Engineer: Our target is a phage protein, and the binder is a nanobody.

The target sequence is: MTRRTITLTIADKDFDFTLGAPEVTKYFNAMTQTNKIAPAHNLLSTSVKADQRDDLKLYLVNPVTVIQIAGALLEEFSPDVEITVKKPSDTPSA

The starting nanobody is: QVQLVETGGGLVQPGGSLKLSCAASGSISSKYSMGWYRQAPGKQRELVATMLRRRPLISEDSVKGRFTISRDNAKNTVYLQMNSLKPEDTAVYYCNAFDIRDAYEDYWGQGTQVTVSS

The two are predicted to dock like this:
């Protein structure tokens, strides 16, 4: 699975997140029926650009916001439309 | 409400193959991740593979190259093709549908036993 950098705009500020298979797998494995917030918080904190981490933390105080941002990030990582690999429009492995 | 029904489990010799199917009854959109977890006795349940909407994710190097996930959205069905099976693949395999946008909305099948033994 190719790593991707995804930009999310949160409260009019852009945050850059870099994700690949290891980060997403860890998120899925850490979630339980009773533990959804900590895995989402960890996903966001570890994937965001390092110099933006402190700014992002301001928005991670509210558990609902943590879940919402993680969901938006995963949705951008995994678009719900078919993407054909026959064209250069796909991001090359770099 | 969504119900997930797994089929295709069973007993197989090492080196053999199985194909698991999970059909969703009810309305599931492509925004759901549909995939497979497994749990061996005394171990924690672990992700094997999921179709993260339309993007496949294989979780571990130990199954990479041997397992393939595919999804038929028209049938609300996800498949796990398991090749070159090994005794360590023995587990109950659970289908899961997970709403990427709402982590609290997920659905689980009852599980299907896969046993790899000579």
């Amino acid at each position: 699975m190719t790593r991707r950098t995804i930009t999310l705009t949160i409260a009019d500020k852009d945050f850059d997140f870099t994700l690949g298979a290891p980060e997403v797998t860890k998120y899925f494995n850490a979630m339980t029926q009773t533990n959804k917030i900590a895995p989402a918080h960890n996903l966001l904190s570890t994937s965001v650009k390092a110099d933006q981490r402190d700014d992002l933390k301001l928005y991670l105080v509210n558990p609902v916001t943590v879940i919402q941002i993680a969901g938006a990030l995963l949705e951008e990582f995994s678009p719900d439309v078919e993407i054909t690999v026959k064209k250069p429009s796909d991001t090359p492995s770099a | 409400q969504v119900q997930l029904v797994e089929t295709g489990g069973g007993l197989v010799q090492p080196g053999g193959s199985l194909k698991l199917s999970c059909a969703a009854s009810g309305s599931i959109s492509s925004k759901y991740s549909m995939g497979w977890y497994r749990q061996a006795p005394g171990k924690q349940r672990e992700l094997v593979a999921t179709m993260l909407r339309r993007r496949p994710l294989i979780s571990e190097d130990s199954v990479k190259g041997r397992f393939t996930i595919s999804r038929d959205n028209a049938k609300n069905t996800v498949y796990l093709q398991m090749n070159s099976l090994k005794p360590e693949d023995t587990a109950v395999y659970y289908c899961n549908a997970f709403d990427i946008r709402d982590a609290y909305e997920d659905y689980w099948g009852q599980g299907t036993q896969v046993t790899v033994s000579s």

Where do they meet?

Analyst: The site is largely helical. It includes the target's hydrophobic F28, M31, I67, L74 and F77, its charged K36 and E75, and a loop carrying S78 and D80. Numbering is sequential along each chain, without an antibody scheme. Every structure here, like every gain, loss or neutral effect, is computed rather than measured.

Engineer: The first round tries P56Y/Y104E. In CDR2, P56 only grazes target M1, while Y104 in CDR3 rests against target K36. What happens?

Analyst: Predicted affinity decreases, and no reliable pose emerges. Losing the aromatic ring or proline's backbone constraint could be responsible. The parent, meaning the best design so far, remains the starting nanobody, since only improvements carry forward.

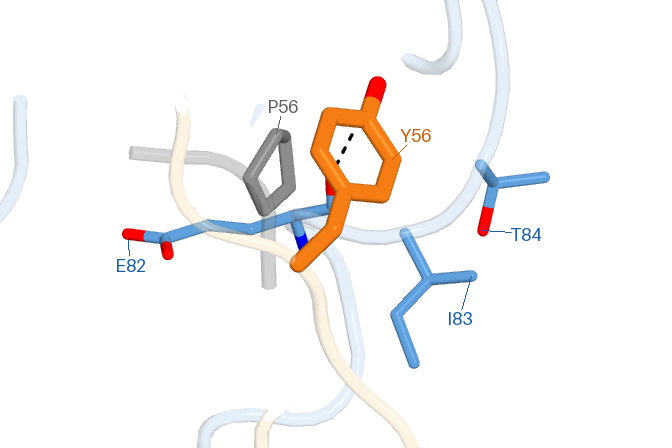
P56Y is shown with target E82, I83 and T84, with the old side chain gray, the new orange and target residues blue. In every panel, a dashed line is a polar contact in that particular model; only those that persist from model to model count as bonds in the text.

Engineer: F98 in CDR3 lies against target F28 and M31. What does F98I do?

Analyst: Predicted affinity is about the same. Isoleucine keeps M31 but loses F28, so a smaller hydrophobic side chain seems adequate here.

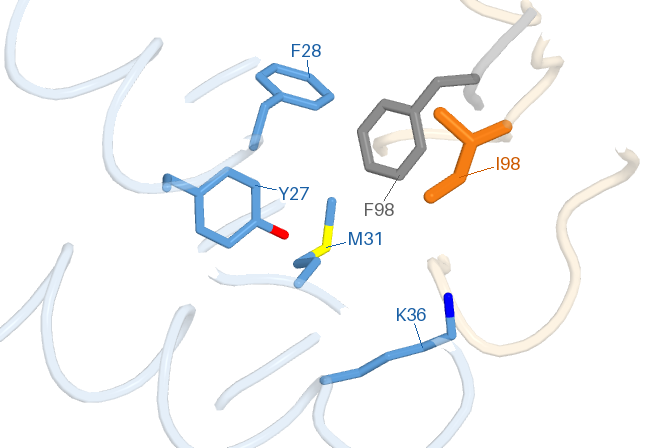
F98I is shown with target Y27, F28, M31 and K36.

Engineer: And A103L/Y104F? Both old residues touch target K36; A103 also hydrogen-bonds to it through its backbone and contacts target I67.

Analyst: Predicted binding holds level. Both replacements leave K36: L103 meets target I67, A70 and G71, and F104 meets target I37 and I67. New hydrophobic packing may offset the losses.

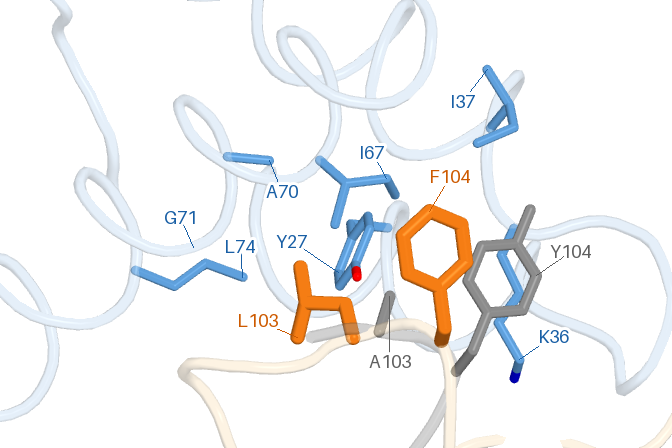
A103L/Y104F is shown with target K36, I37, I67 and A70.

Engineer: Next is R54Y/D106H. R54 in CDR2 lies along target D80, V81 and E82, and D106 in CDR3 forms a salt bridge with target K36.

Analyst: The pair is predicted to be neutral. Tyrosine covers the same loop residues, while histidine only skims target M31 and K36. The salt bridge may be dispensable, unless tyrosine compensates for it.

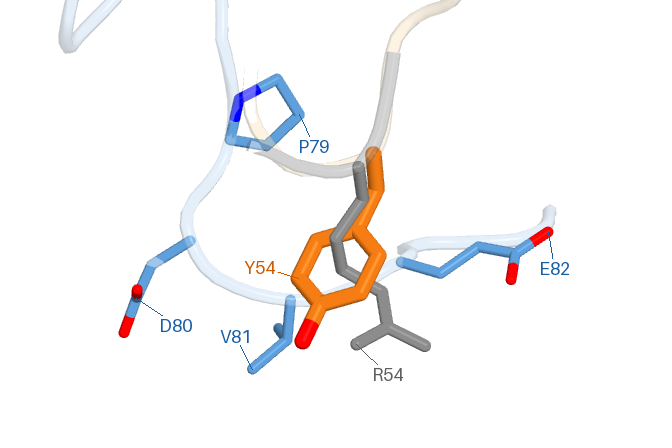
R54Y is shown with target D80, V81 and E82.

Engineer: R54G/I100L removes that same arginine from target D80, V81 and E82, and alters a CDR3 residue touching target L74. How does it fare?

Analyst: Predicted affinity increases, and this becomes the parent. L100 reaches target E75 as well as L74, while G54 hardly contacts anything. Binder L52 gains a backbone hydrogen bond to target S78, which binder R55 now touches too. Glycine may let CDR2 settle, or leucine may fit the helix better; neither change is isolated.

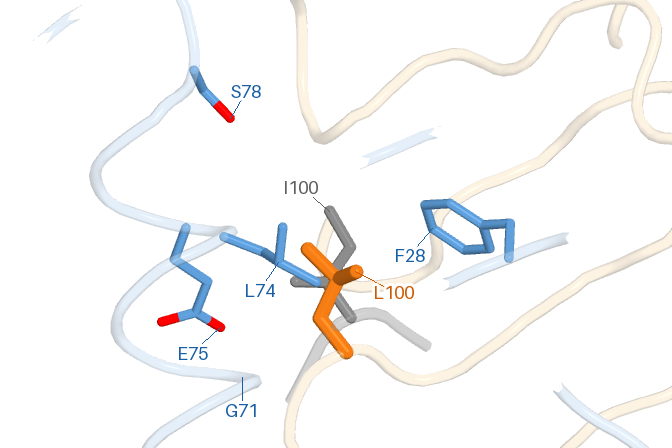
I100L is shown with target F28, L74 and E75.

Engineer: What about R55I? This CDR2 arginine contacts target M1, F77, S78 and P79 and hydrogen-bonds to the F77 backbone, near the like charge of target R4.

Analyst: There is little difference in predicted affinity. Isoleucine retains only S78, and binder L52 loses its hydrogen bond. Relief from charge repulsion may balance the lost contacts.

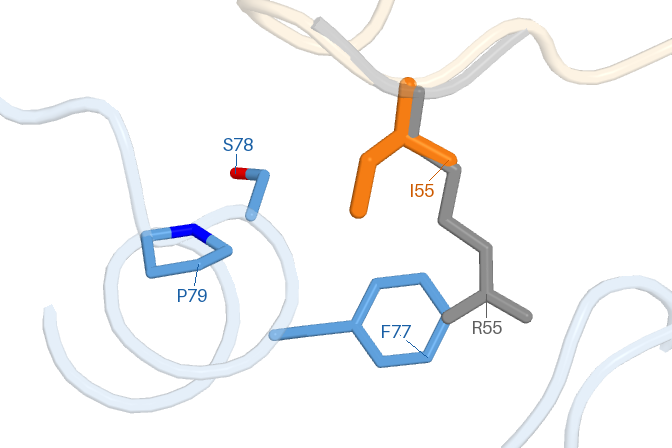
R55I is shown with target F77, S78 and P79, the old binder overlaid on the new pose.

Engineer: Then comes R53G/G54A in CDR2. R53 rests on target E75 and hydrogen-bonds to its backbone, while G54 brushes target P79 and V81.

Analyst: Binding is predicted to stay much the same. Both new residues merely graze the target loop, and binder L52 again loses its hydrogen bond. The R53 side chain appears nonessential in this parent.

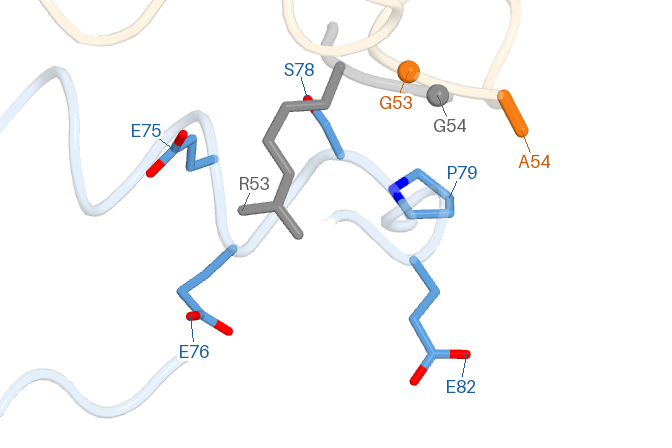
R53G/G54A is shown with target E75, S78 and P79.

Engineer: How about L57S/R101H? L57 in CDR2 touches target M1, A21 and V24. R101 in CDR3 lies across target G71, A72 and E75, forming a salt bridge with E75.

Analyst: That is predicted to impair binding, with no dependable pose to inspect. Serine offers less hydrophobic surface, and histidine is shorter than arginine and mostly uncharged, so either could contribute.

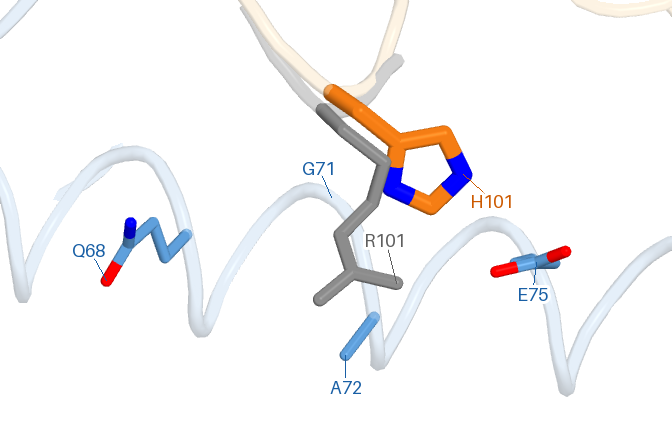
R101H is shown with target Q68, G71, A72 and E75.

Engineer: G54A/R55T revisits the glycine skimming the target loop and the arginine against target M1, F77, S78 and P79. What follows?

Analyst: Predicted affinity is essentially unchanged. A54 has no lasting contact, T55 touches only target S78, and binder L52's hydrogen bond disappears. As with isoleucine, shedding the charge may compensate for reduced packing.

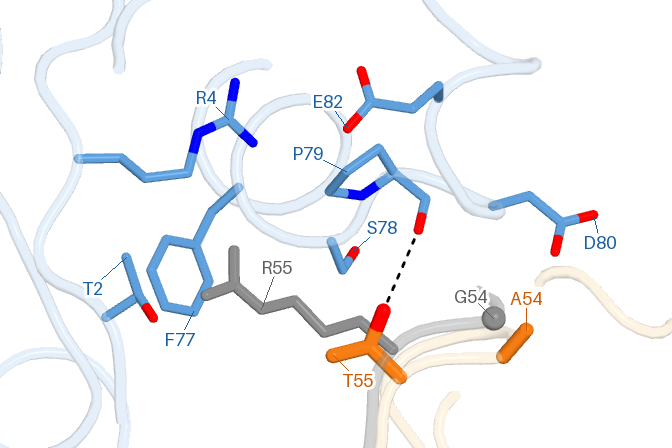
G54A/R55T is shown with target R4, F77, S78 and P79.

Engineer: And M51A/R101Q? M51 in CDR2 has no consistent target contact, whereas R101 has its helix packing and salt bridge to target E75.

Analyst: Predicted affinity decreases, and the binder's placement is uncertain. Glutamine cannot form that salt bridge, though removing methionine might also disturb the nanobody's own structure.

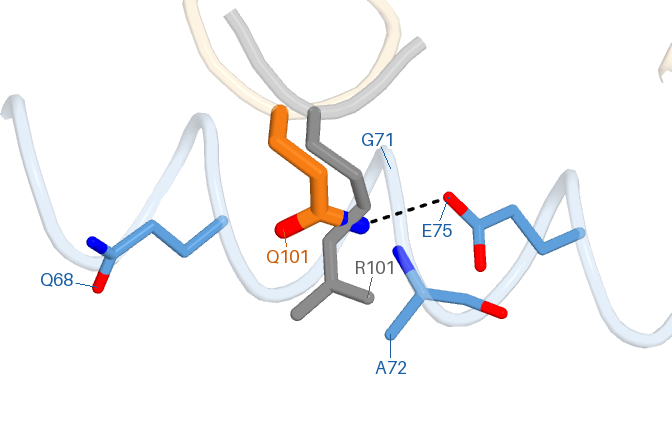
R101Q is shown with target G71, A72 and E75.

Engineer: Next is R55M/D106E. R55 still contacts target M1, F77, S78 and P79, close to target R4, and D106 pairs with target K36.

Analyst: This is predicted to improve binding greatly, making it the new parent. M55 nestles against target M1, F77 and S78, and E106 keeps the salt bridge. Binder S33 now touches target F28, and binder Y37 and R53 hydrogen-bond to the backbones of target F28 and S78, respectively. Binder A103 loses its hydrogen bond and its contact with target I67. Methionine plausibly preserves packing without repulsion, while glutamate's reach may let the binder reseat, but their contributions cannot be separated.

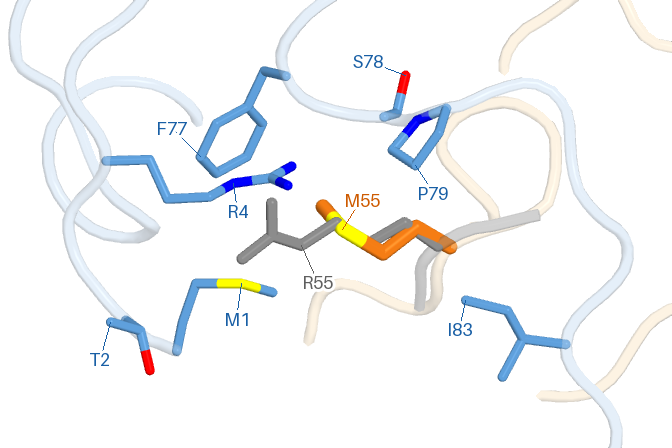
R55M is shown with target M1, R4, F77 and S78.

Engineer: What of R53K/L100F? Here R53 touches target E75 and hydrogen-bonds to the target's S78 backbone, while L100 sits on target L74.

Analyst: Predicted affinity decreases sharply. K53 forms a salt bridge with target E75 and F100 contacts target L74 and E75, but binder Y37's hydrogen bond and binder T50's packing with target F28 both vanish. The bulkier ring may displace the binder, although lysine could share the blame.

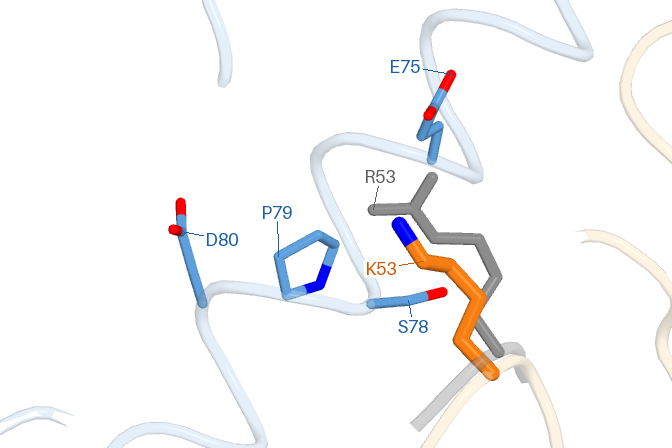
R53K is shown with target E75, S78, P79 and D80.

Engineer: In S33A/F98Y, both old residues touch target F28, S33 from CDR1, and F98 also meets target M31. What is the result?

Analyst: The pair is predicted to impair binding severely. Both positions keep their contacts, and Y98 adds packing and a hydrogen bond with target Y27. Yet the same Y37 and T50 interactions with target F28 are lost. Accommodating tyrosine's hydroxyl, or losing serine's, may shift the binder.

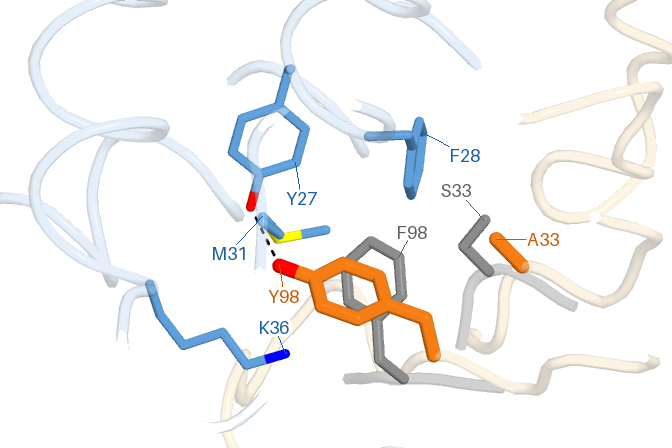
S33A/F98Y is shown with target Y27, F28 and M31.

Engineer: A103 now rests only on target K36. What does A103P do?

Analyst: It leaves predicted affinity roughly where it is. Proline keeps K36 and picks up target I67 as binder Y104 lets go of it, apparently an even trade.

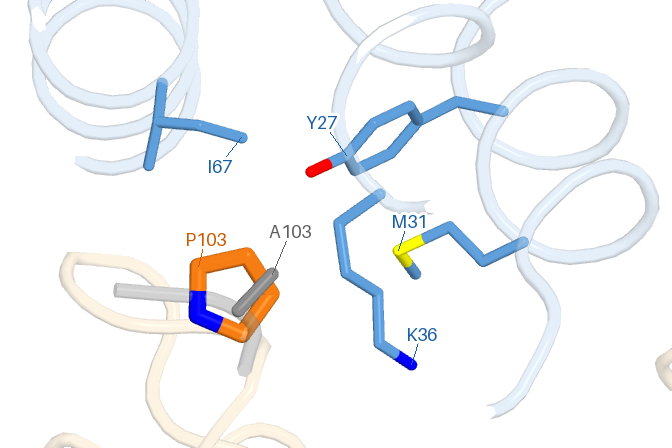
A103P is shown with target M31, K36 and I67.

Engineer: Then L52A/R101F. L52 in CDR2 contacts target F28, F77 and S78, with a backbone hydrogen bond to S78, and R101 still pairs with target E75.

Analyst: A large decrease in predicted affinity follows, without a trustworthy pose. Lost hydrophobic bulk and lost charge are both plausible causes. Each R101 replacement accompanies a decrease, but always alongside another change.

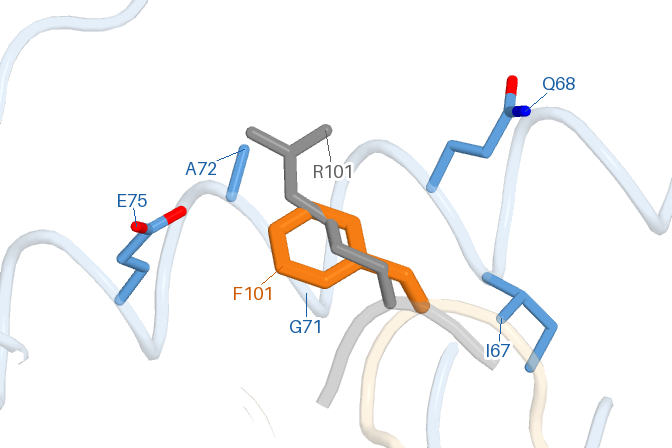
R101F is shown with target Q68, G71, A72 and E75.

Engineer: And A103S, at the alanine beside target K36?

Analyst: Predicted affinity decreases steeply. Serine makes no stable contact. Binder R53 gains a salt bridge to target E75, but binder S33 and T50 lose their packing with target F28, and binder Y37 its hydrogen bond. Since proline is tolerated, as is leucine alongside Y104F, this position seems to prefer nonpolar side chains.

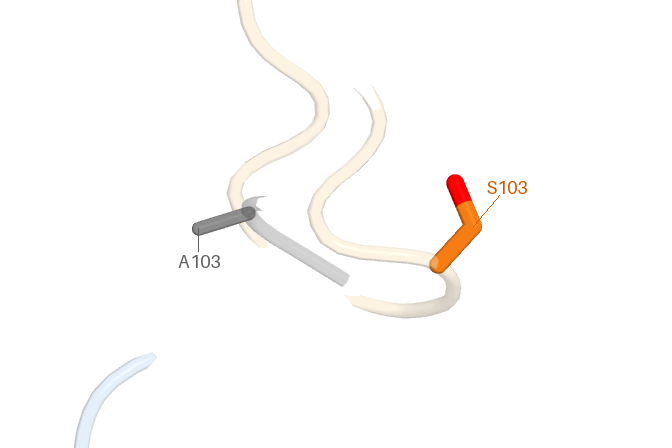
A103S is shown with the old binder overlaid on the new pose and no target residue close enough to draw.

Engineer: D99 in CDR3 has no persistent target contact. What about D99R?

Analyst: It is predicted to improve binding and is carried forward. Arginine has no persistent contact either. Elsewhere, binder S30 gains a hydrogen bond to target D80, and binder L52 leaves target F28. The contacts do not clearly explain the gain; the charge reversal might act through loop shape or longer-range electrostatics.

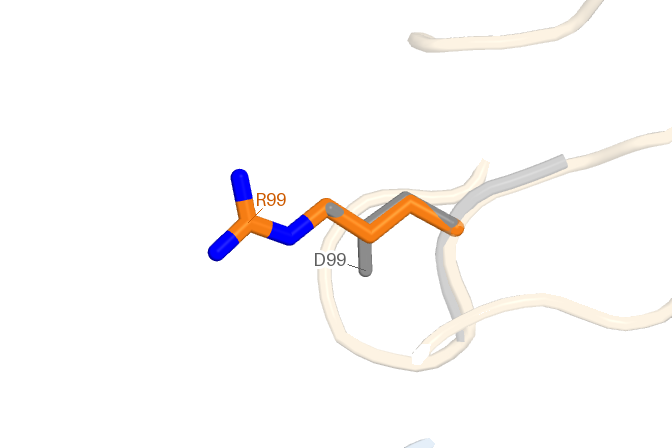
D99R is shown with no target residue close enough to draw.

Engineer: Which design is best overall?

Analyst: The one carrying R54G/R55M/D99R/I100L/D106E, with a confidently modelled interface and a large increase in predicted affinity over the start.

Its sequence is: QVQLVETGGGLVQPGGSLKLSCAASGSISSKYSMGWYRQAPGKQRELVATMLRGMPLISEDSVKGRFTISRDNAKNTVYLQMNSLKPEDTAVYYCNAFRLRDAYEEYWGQGTQVTVSS

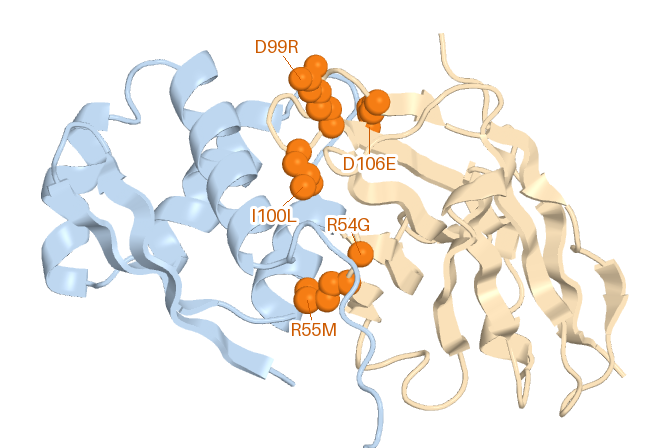
The whole final complex shows the target in pale blue, the binder in pale orange and the changed side chains as orange spheres.

Engineer: So what does this target want from a binder?

Analyst: The predictions favor close packing around target F28, supplied by binder S33, T50 and F98 with framework Y37 and L47. Several large decreases coincide with losing the Y37 hydrogen bond and T50 packing there. Hydrophobic side chains extend the interface: binder L52 and M55 on target F77, L57 on target A21 and V24, and L100 on target L74. Long charged side chains complement it, with binder R101 facing target E75 and binder E106 facing target K36. The binder also appears suited by a nonpolar residue at 103, arginine at 99 and glycine at 54, though among the retained changes only D99R is tested alone.

The predictions argue against serine at 103 and, on evidence from paired changes, against replacing R101, shrinking L52 or L57, or introducing P56Y/Y104E, R53K/L100F or S33A/F98Y. An added hydrogen bond or salt bridge does not appear to make up for loosening the fit around target F28.